A tryptophan, set in a helix with two glutamates close by, is the landmark of this site on L-ribulose-5-phosphate 3-epimerase UlaE. Neighboring loops add aspartates, hydrophobic side chains and backbone groups that can form hydrogen bonds.

The target sequence is: MDLSMTTDYLADTGDPSPYLRRIADAGFSHVHWCHQWNTDFLYSLWEIEEIQKRLSDYHLHVLDLHASAGREKNWGSQKEFERQAGLELVRNRIAMAAQLGSPVIILHAPVNSTPALFRESLDELQCFAQEHHVRIAIENGDLNKISDLLSEYDSGYLGLCYDSGHGNVDGKGLDLLEGLKDRLISVHLHDNDGTGDQHNPLFSGTVDWPRLAKILAGSAYTGPVSMEVTLRNSGIEDETAFLGHVYTTGLRLSKMIEDGRRGTEPTPAGPLVSGQ

The starting design, a 94-residue minibinder, is: SAEEALRAFLRDDLGAAPEVVDAIVDLFPIGRTRTNEEMVAFLRERAGEYLTEWQARVAADYLRLAYQQGAETPEDLLAFLRYLNSGRKMFARE

A model of the two together, with the target as the first chain:
């Protein structure tokens, strides 16, 4: 069973190698690349090549790549020099994703932007993303605004990333996802109690996992269960035990999704028997 | 001074141990004429107990990029590193 784990499940260092090895040792086949989240640094070609070597050595694939927060290099900024610096940063992540074999990068809607600048920035990125065979997934904050945005762009370029934690805090995430599941190209799965973005293990909070599994089973998303779960809030202190637990919860959800897919397809005939 | 500010940035913002700070500051004025492999060897010899191989390689790459942008002084390197490493804890370790 293919499962994906975030690379930043622990407060990470400037060296991802030990975490990649531990993720692989726990049985994950894929990673959600999110090294040192919320930082606006540029990857050099040399560093991308080193990452590629480690992934090969550990038999890991990059499912998708989380782009930076854009706190200083804001790709939708009303300050044009900032917006251009942000576009450079996003292009760096697109090129990195292509090099690593990731078909998707994930972006948050830019902070302190306007609807027009958000679209202008997406327009400026489109040719580069398509040339690299990388799609952009916009992660939910306001799913209604994302729905409008998705209707304006080709599905070969723009899609949805559904974050189950954001959706649960909002309280309307699953209802709105029902109407957007055909544009779904990435998932960030984790749990919370509805009061905040806690990044807890699956099945430990109030996310309606049975309903979400059913939605995923009927969606355009066919990738592995991909988890953005952190050790900090898990109640588990041992790192190996934590990764094993997260793997088991991912396996449980994967089976629920698979069961939902079988429920929407004709049941195969039993083995052939003589006389039929 | 600019060097003091650079040392503080490497220590406080990037998470570098004192030995790593010293090695980077000592390497910067001489690394322009060295290959990246030579810079990695310098860093590992001087501070290898406090750097992983990955961190040494990224440090050499940062210096190479800084040289390519014309950095000559500690002030130049600091300005470059602040831009490149917005919030990155590059030298933090387990």
């Amino acid at each position: 069973m293919d499962l994906s784990m975030t690379t930043d499940y622990l407060a990470d260092t400037g060296d991802p190698s030990p975490y990649l090895r531990r993720i692989a040792d726990a049985g994950f086949s894929h990673v959600h690349w999110c090294h040192q989240w919320n930082t606006d640094f540029l990857y050099s070609l040399w560093e991308i090549e080193e990452i590629q070597k480690r992934l090969s050595d550990y038999h890991l694939h990059v499912l998708d790549l989380h782009a930076s927060a854009g706190r200083e290099k804001n790709w939708g900024s009303q300050k044009e020099f900032e917006r251009q610096a942000g576009l450079e940063l996003v292009r760096n992540r697109i090129a990195m994703a292509a090099q690593l074999g990731s078909p998707v990068i994930i972006l948050h809607a830019p902070v302190n932007s306007t609807p027009a600048l958000f679209r202008e920035s997406l327009d400026e990125l489109q040719c580069f993303a398509q040339e690299h065979h990388v799609r952009i997934a916009i992660e939910n904050g306001d799913l209604n605004k994302i729905s409008d945005l998705l209707s304006e762009y080709d599905s070969g370029y723009l899609g949805l990333c559904y974050d189950s934690g954001h959706g649960n805090v909002d309280g309307k995430g699953l209802d709105l996802l029902e109407g957007l599941k055909d544009r779904l190209i990435s998932v960030h799965l984790h749990d919370n109690d509805g009061t905040g973005d806690q990044h807890n293990p699956l099945f430990s909070g109030t996310v309606d996992w049975p309903r979400l599994a059913k939605i995923l089973a009927g969606s355009a998303y066919t990738g592995p269960v991909s988890m953005e779960v952190t050790l900090r809030n898990s109640g588990i202190e041992d790192e190996t035990a934590f990764l094993g637990h997260v793997y088991t919860t991912g396996l449980r959800l994967s089976k629920m999704i698979e069961d939902g897919r079988r429920g929407t397809e004709p049941t195969p005939a039993g083995p052939l028997v003589s006389g039929q | 001074s600019a060097e003091e500010a650079l040392r503080a940035f490497l220590r406080d913002d990037l998470g570098a141990a004192p030995e790593v700070v010293d090695a980077i500051v000592d390497l910067f004025p001489i690394g322009r004429t060295r290959t990246n492999e030579e810079m990695v060897a310098f860093l590992r010899e001087r501070a290898g107990e406090y750097l992983t191989e990955w961190q040494a390689r990224v440090a050499a790459d940062y210096l190479r990029l800084a040289y390519q942008q014309g950095a000559e002084t500690p002030e130049d390197l600091l300005a470059f590193l602040r831009y490149l490493n917005s919030g990155r804890k590059m030298f933090a370790r387990e």

All structures here are models, and every effect on binding is a computed estimate that no experiment has tested. Each step mutates the baseline, meaning the best design so far, and is judged against it. Residues belong to the binder unless assigned to the target.

Step 1. Asp61 hydrogen-bonds to target Ser44, Leu84 rests against target Leu42, and Asn85 grazes target Phe41. Is mutating Asp61 to His, Leu84 to Tyr and Asn85 to Leu expected to enhance or reduce affinity?

Prediction: Expected to enhance it greatly, and all three mutations enter the baseline. His61 keeps the hydrogen bond and also packs against target Ser44 and Trp46, while Tyr84 adds a backbone-to-backbone bond with target Leu42. Leu85 remains peripheral. The unchanged Tyr62 gains bonds to the backbone of target Leu42 and Ser44, though Arg88 loses one to target Gln36. A closer fit along this target loop probably explains the gain, but no single mutation can be credited.

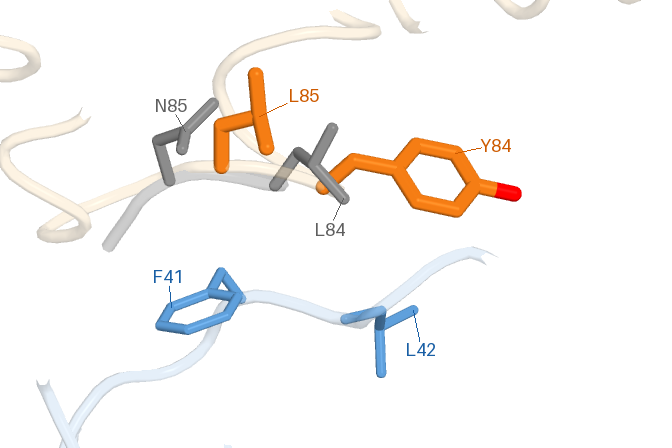
Leu84 to Tyr and Asn85 to Leu beside target Phe41 and Leu42, with old side chains in gray, new ones in orange and target residues in blue. Dashes in these pictures mark polar contacts in a single prediction; a bond that most other predictions lack is treated as absent in the text.

Step 2. Phe80, in the binder's fifth helix, has no consistent contact with the target. Does Phe80 to Tyr make a better, worse or equivalent binder?

Prediction: A far worse binder in the model. Tyr80 makes no steady contact either. Arg88 regains its bond to target Gln36, but the backbones of Lys89 and Ala92 lose theirs to target Gln36 and Gly14, respectively. The added hydroxyl may disturb the binder's own packing and shift its tail.

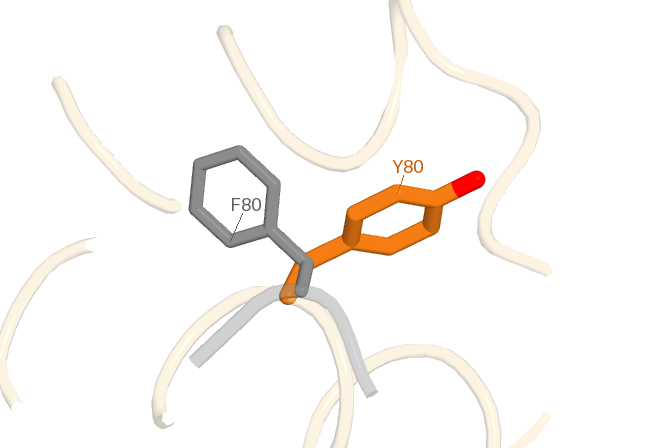
Phe80 to Tyr, with no target residue near enough to draw.

Step 3. His61 hydrogen-bonds to target Ser44 and lies against both that residue and target Trp46. Is His61 to Met deleterious to binding?

Prediction: Yes, it is predicted to be deleterious. Met61 still meets target Trp46 but loses target Ser44. Methionine lacks histidine's ring nitrogens, so the missing hydrogen bond is the likely cost.

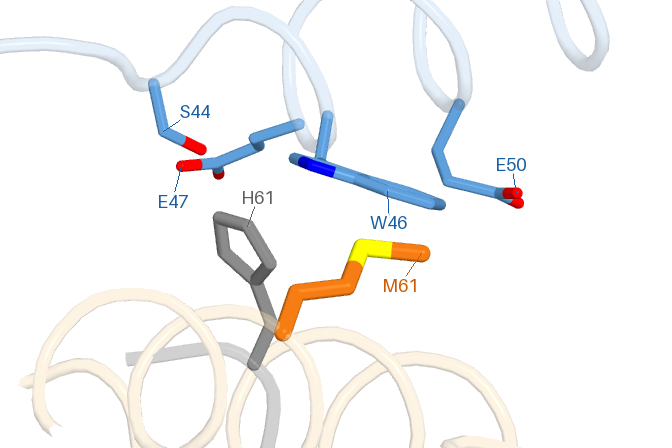
His61 to Met near target Ser44, Trp46, Glu47 and Glu50.

Step 4. Tyr83 lies against target Lys73, bonds to it through the binder's backbone, and hydrogen-bonds to target Glu88. Arg88 contacts target Phe41 and forms a salt bridge with target Glu47, while Ala92 pairs backbones with target Gly14. Should Tyr83 to Trp, Arg88 to Glu and Ala92 to Lys together raise or lower affinity?

Prediction: Expected to lower it sharply. Trp83 keeps target Lys73 and reaches target Ala85 but loses the bond to target Glu88. Lys92 touches target Thr13 and gives up the backbone pairing. The binder's new Glu88 sits against target Gln36 and Phe41, close to target Glu47. Turning a salt bridge into a repulsion is a plausible cause, although the other mutations may contribute.

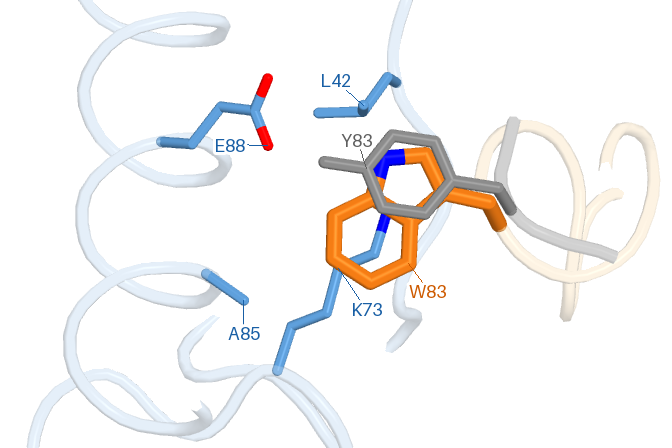
Tyr83 to Trp among target Leu42, Lys73, Ala85 and Glu88.

Step 5. Trp54 nestles against target Asp15, Pro16, Glu50, Ile51 and Arg54, and both it and Ala92 bond to the backbone of target Gly14. Tyr62 hydrogen-bonds to target Glu47 and the backbone of target Leu42 and Ser44. Evaluate Trp54 to Ala, Tyr62 to Asn and Ala92 to Asn: better binder, worse binder or equivalent?

Prediction: A much worse binder as modeled, with no reliable placement on the target. Shrinking two aromatic side chains probably removes too much contact surface, though the three effects cannot be separated.

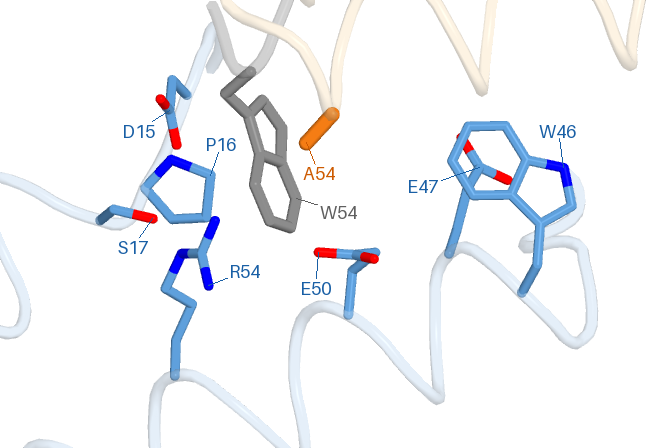
Trp54 to Ala, with target residues including Asp15, Pro16, Glu50 and Arg54.

Step 6. Gln55 only brushes target Gly14 and Asp15. Does Gln55 to Arg harm binding?

Prediction: Yes, it is computed to be harmful. Arg55 stays at the fringe of target Asp15 without forming a salt bridge, and Ala92 loses its backbone bond to target Gly14. A nearby opposite charge seems to offer little unless the geometry allows pairing.

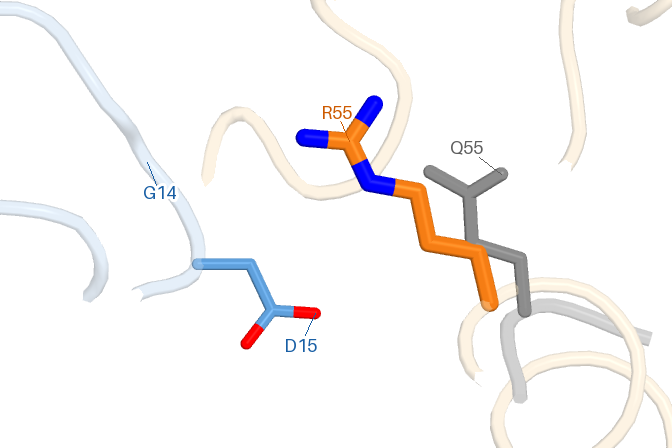
Gln55 to Arg beside target Gly14 and Asp15.

Step 7. Leu65 lightly touches target Ser44, and Ser86 skims target Thr39, Asp40 and Phe41. Is Leu65 to Lys with Ser86 to Tyr expected to be affinity-enhancing or affinity-reducing?

Prediction: Expected to be reducing. Lys65 remains marginal, while Tyr86 gains a backbone bond with target Phe41 and leans on target Glu72. These added contacts do not explain the decline.

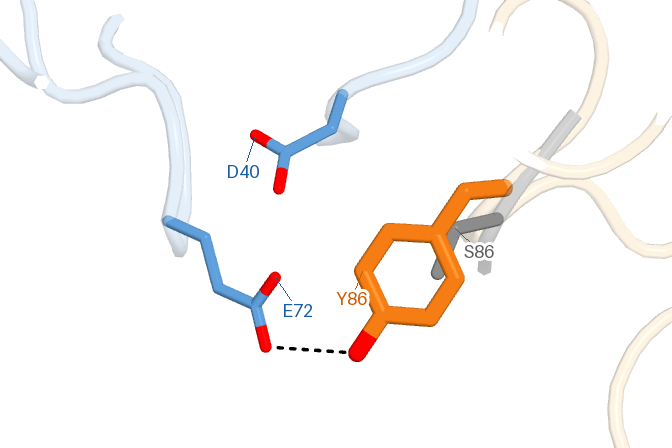
Ser86 to Tyr near target Asp40 and Glu72.

Step 8. His61 offers a hydrogen bond to target Ser44 and a ring surface to target Trp46. Does His61 to Phe give a better, worse or equivalent binder?

Prediction: A far worse binder is expected. Phe61 touches target Ser44 without bonding to it and loses target Trp46. Taken with the methionine result, this suggests that the position needs a polar group, which phenylalanine's ring cannot supply.

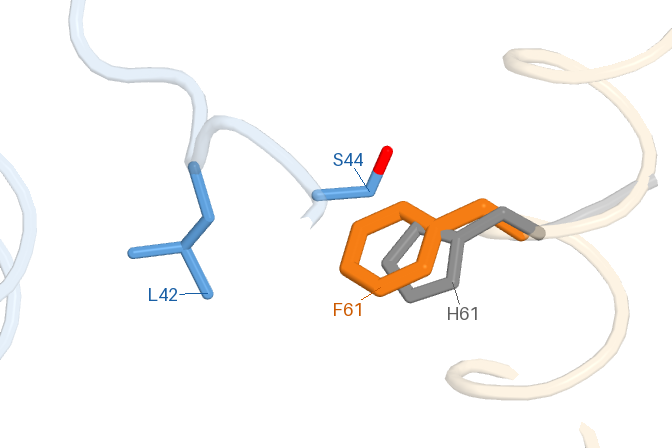
His61 to Phe near target Leu42 and Ser44, with the old binder laid onto the new pose.

Step 9. Gln55 sits at the edge of target Gly14 and Asp15, while Arg88 engages target Phe41 and Glu47. Is Gln55 to Leu with Arg88 to Met deleterious?

Prediction: Yes, predicted binding suffers severely, and the model finds no trustworthy bound arrangement. Methionine is long like arginine but uncharged, so loss of the salt bridge is a reasonable suspect. Leu55 may share the blame.

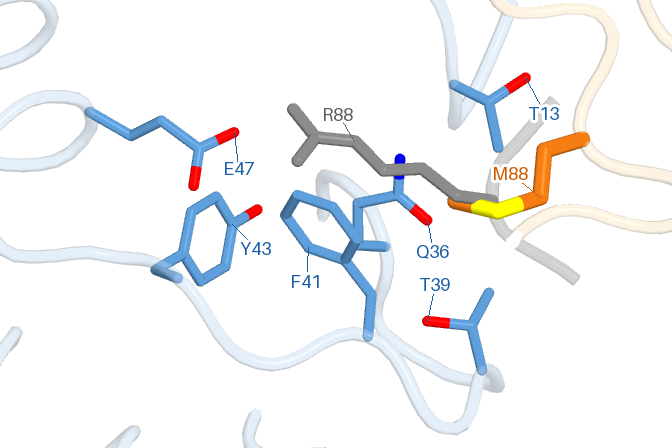
Arg88 to Met, with target residues including Gln36, Phe41, Tyr43 and Glu47.

Step 10. Trp54 spans the target from Gly14, Asp15 and Pro16 across to Glu50, Ile51 and Arg54, whereas Met90 scarcely reaches target Gly14. Should Trp54 to Asp with Met90 to His enhance or reduce affinity?

Prediction: Expected to reduce it greatly, leaving the binder's position uncertain. Aspartate removes the broad ring and would bring negative charge near target Asp15 and Glu50. Both effects probably hurt, while the role of His90 is unresolved.

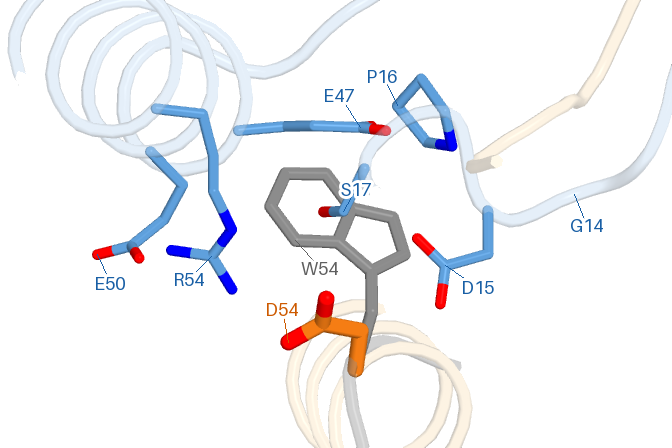
Trp54 to Asp, laid onto the earlier design's pose, near target Asp15, Pro16, Glu50 and Arg54.

Step 11. Trp54 covers a target patch that mixes acidic Asp15 and Glu50 with nonpolar Pro16 and Ile51 and basic Arg54. Evaluate Trp54 to Lys alone: better, worse or equivalent?

Prediction: A much worse binder by computation, again without a dependable pose. This single mutation isolates the importance of Trp54. Since small, acidic and basic replacements all fare badly, the patch appears to need the large, flat indole more than any charge.

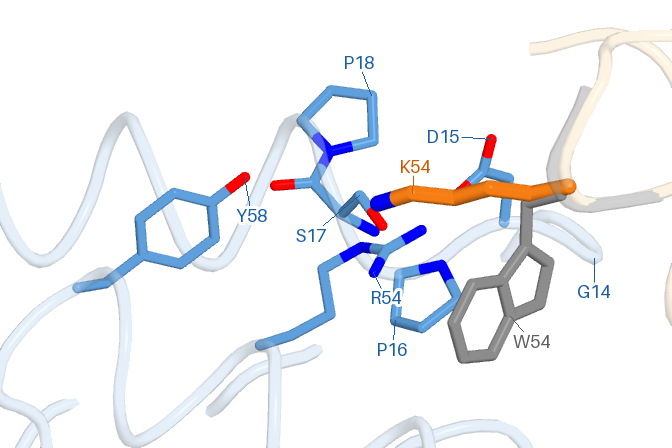
Trp54 to Lys, laid onto the earlier design's pose, near target Gly14, Asp15, Pro16 and Arg54.

Step 12. Arg88 lies against target Phe41 and pairs its charge with target Glu47. Is Arg88 to Leu detrimental to binding?

Prediction: Yes, strongly detrimental in the model. Leu88 trades both partners for target Gln36. Tyr62 also loses its hold on target Ser44, and Ala92 its bond to target Gly14. Arginine's reach and charge seem to steady neighboring contacts as well as making their own.

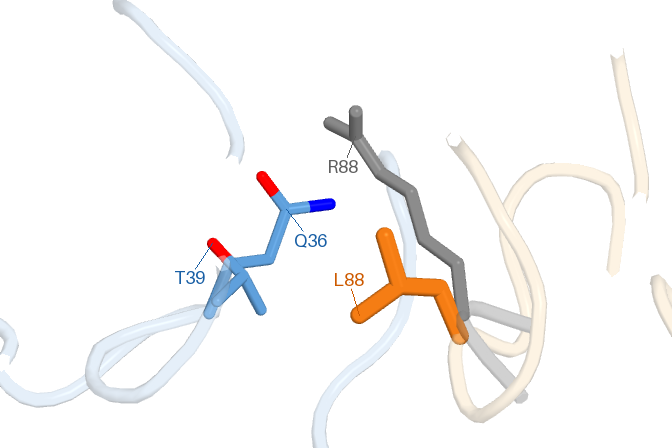
Arg88 to Leu near target Gln36 and Thr39, with the old binder laid onto the new pose.

Step 13. Asp13, in the first helix, has no steady target partner. Tyr62 bonds to target Glu47 and the backbone of target Leu42 and Ser44. Is Asp13 to Glu with Tyr62 to Arg expected to enhance or reduce affinity?

Prediction: Expected to enhance it, and both mutations join the baseline. Arg62 releases target Ser44 but keeps the bond to target Leu42 and forms a salt bridge with target Glu47. Ser86 gains a backbone bond with target Phe41. The new charge pair is the likeliest benefit, although Arg62 is not tested apart from Glu13.

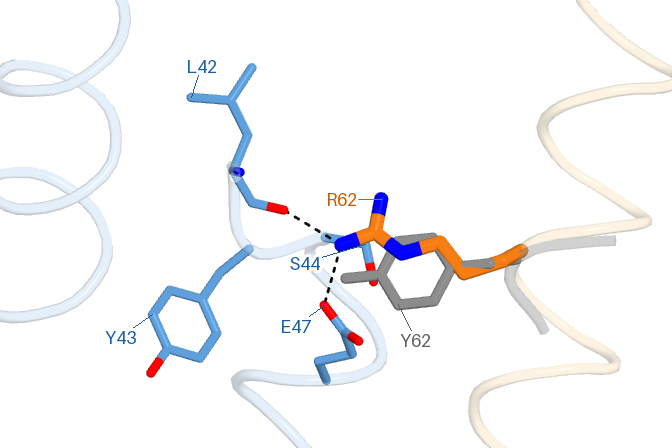
Tyr62 to Arg beside target Leu42, Tyr43, Ser44 and Glu47.

Step 14. Leu51 lies in the loop before the fourth helix and makes no lasting target contact. Is the binder better, worse or equivalent with Leu51 to Met?

Prediction: A better binder as modeled, so Met51 is carried forward. It has no steady target contact either, and Glu94 loses a hydrogen bond to target Tyr19. The contacts leave this gain unexplained.

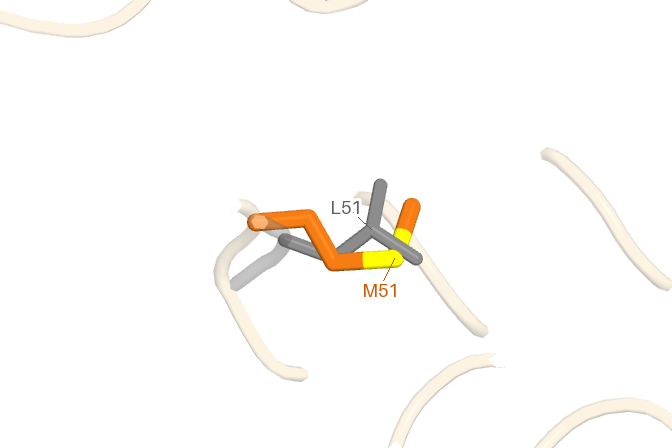
Leu51 to Met, with no target residue within drawing range.

Step 15. Arg57 and Val58, in the fourth helix, both rest on target Trp46. Is Arg57 to Gln with Val58 to Arg deleterious to binding?

Prediction: Yes, a large loss is expected. Gln57 retains target Trp46, while Arg58 leaves it to contact target Gly14, Gln36 and Phe41 and form a salt bridge with target Glu47. However, His61 loses its bond to target Ser44, and Ser86 its backbone bonds to target Asp40 and Phe41. Another arginine may crowd this region and displace more useful interactions.

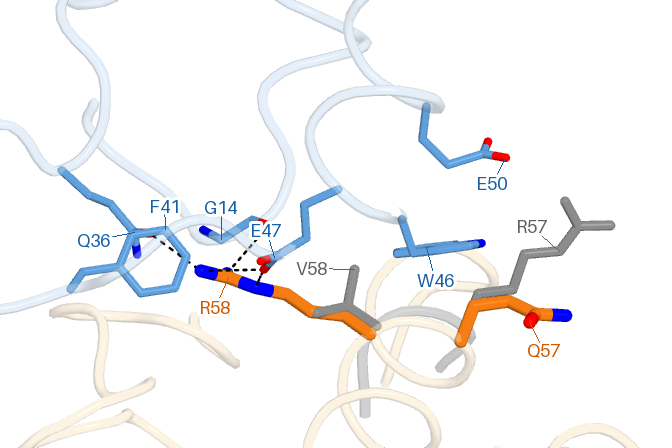
Val58 to Arg and Arg57 to Gln among target Gly14, Gln36, Phe41, Trp46, Glu47 and Glu50.

Step 16. Thr52 hydrogen-bonds to target Asp15, His61 engages target Ser44 and Trp46, and the backbone of Lys89 bonds to target Gly14 and Gln36. Should Thr52 to His, His61 to Met and Lys89 to Asn raise or lower affinity?

Prediction: Expected to lower it steeply, and no convincing complex emerges. Met61 is unfavorable alone in step 3, and replacing Thr52 may remove another hydrogen bond, but each mutation's share is unknown.

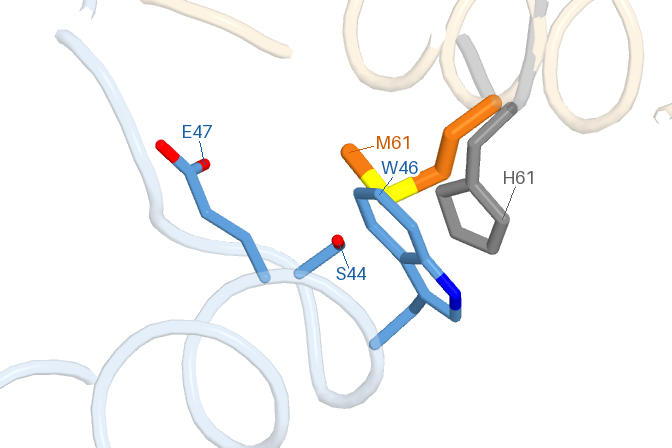
His61 to Met, laid onto the earlier design's pose, near target Ser44, Trp46 and Glu47.

The best design is the baseline from step 14, which carries Asp13 to Glu, Leu51 to Met, Asp61 to His, Tyr62 to Arg, Leu84 to Tyr and Asn85 to Leu. Its interface is modeled with confidence, and it is predicted to bind far better than the start.

Its sequence is: SAEEALRAFLRDELGAAPEVVDAIVDLFPIGRTRTNEEMVAFLRERAGEYMTEWQARVAAHRLRLAYQQGAETPEDLLAFLRYYLSGRKMFARE

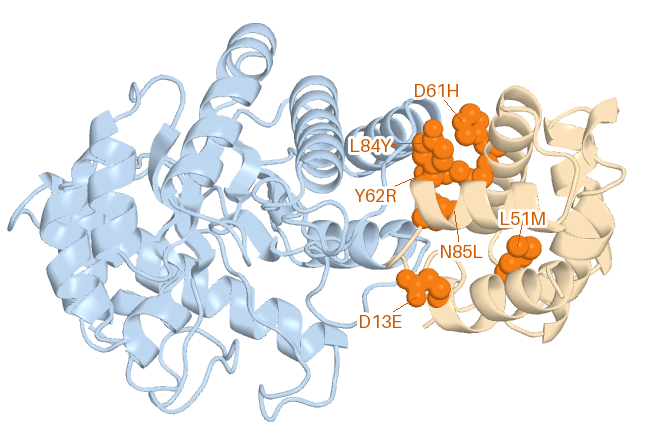
The whole final complex, with the target in pale blue, the binder in pale orange and side chains that differ from the start as orange spheres.

For this target, the predictions favor a large aromatic at binder position 54, where tryptophan covers target Asp15, Pro16, Ile51 and Arg54. They favor long, positive side chains at 62 and 88, where arginines share target Glu47. At 61 they favor a polar ring, with histidine both bonding to target Ser44 and joining Arg57 and Val58 against target Trp46.

Around this core, the favored design uses the backbones of Tyr84 and Ser86 to pair with the target loop from Asp40 to Leu42, and that of Lys89 to hold target Gly14 and Gln36. Polar side chains complete the interface: Thr52 meets target Asp15, Tyr83 meets target Lys73 and Glu88, and Glu94 meets target Tyr19 and Arg22.

The predictions argue against small or charged residues at 54, nonpolar ones at 61, and neutral or acidic ones at 88. They also disfavor tyrosine at 80, arginine at 55, and arginine at 58 combined with glutamine at 57. Extra contacts do not guarantee better predicted binding, so check each mutation for the hydrogen bonds it costs elsewhere, even when the mutated residue does not touch the target.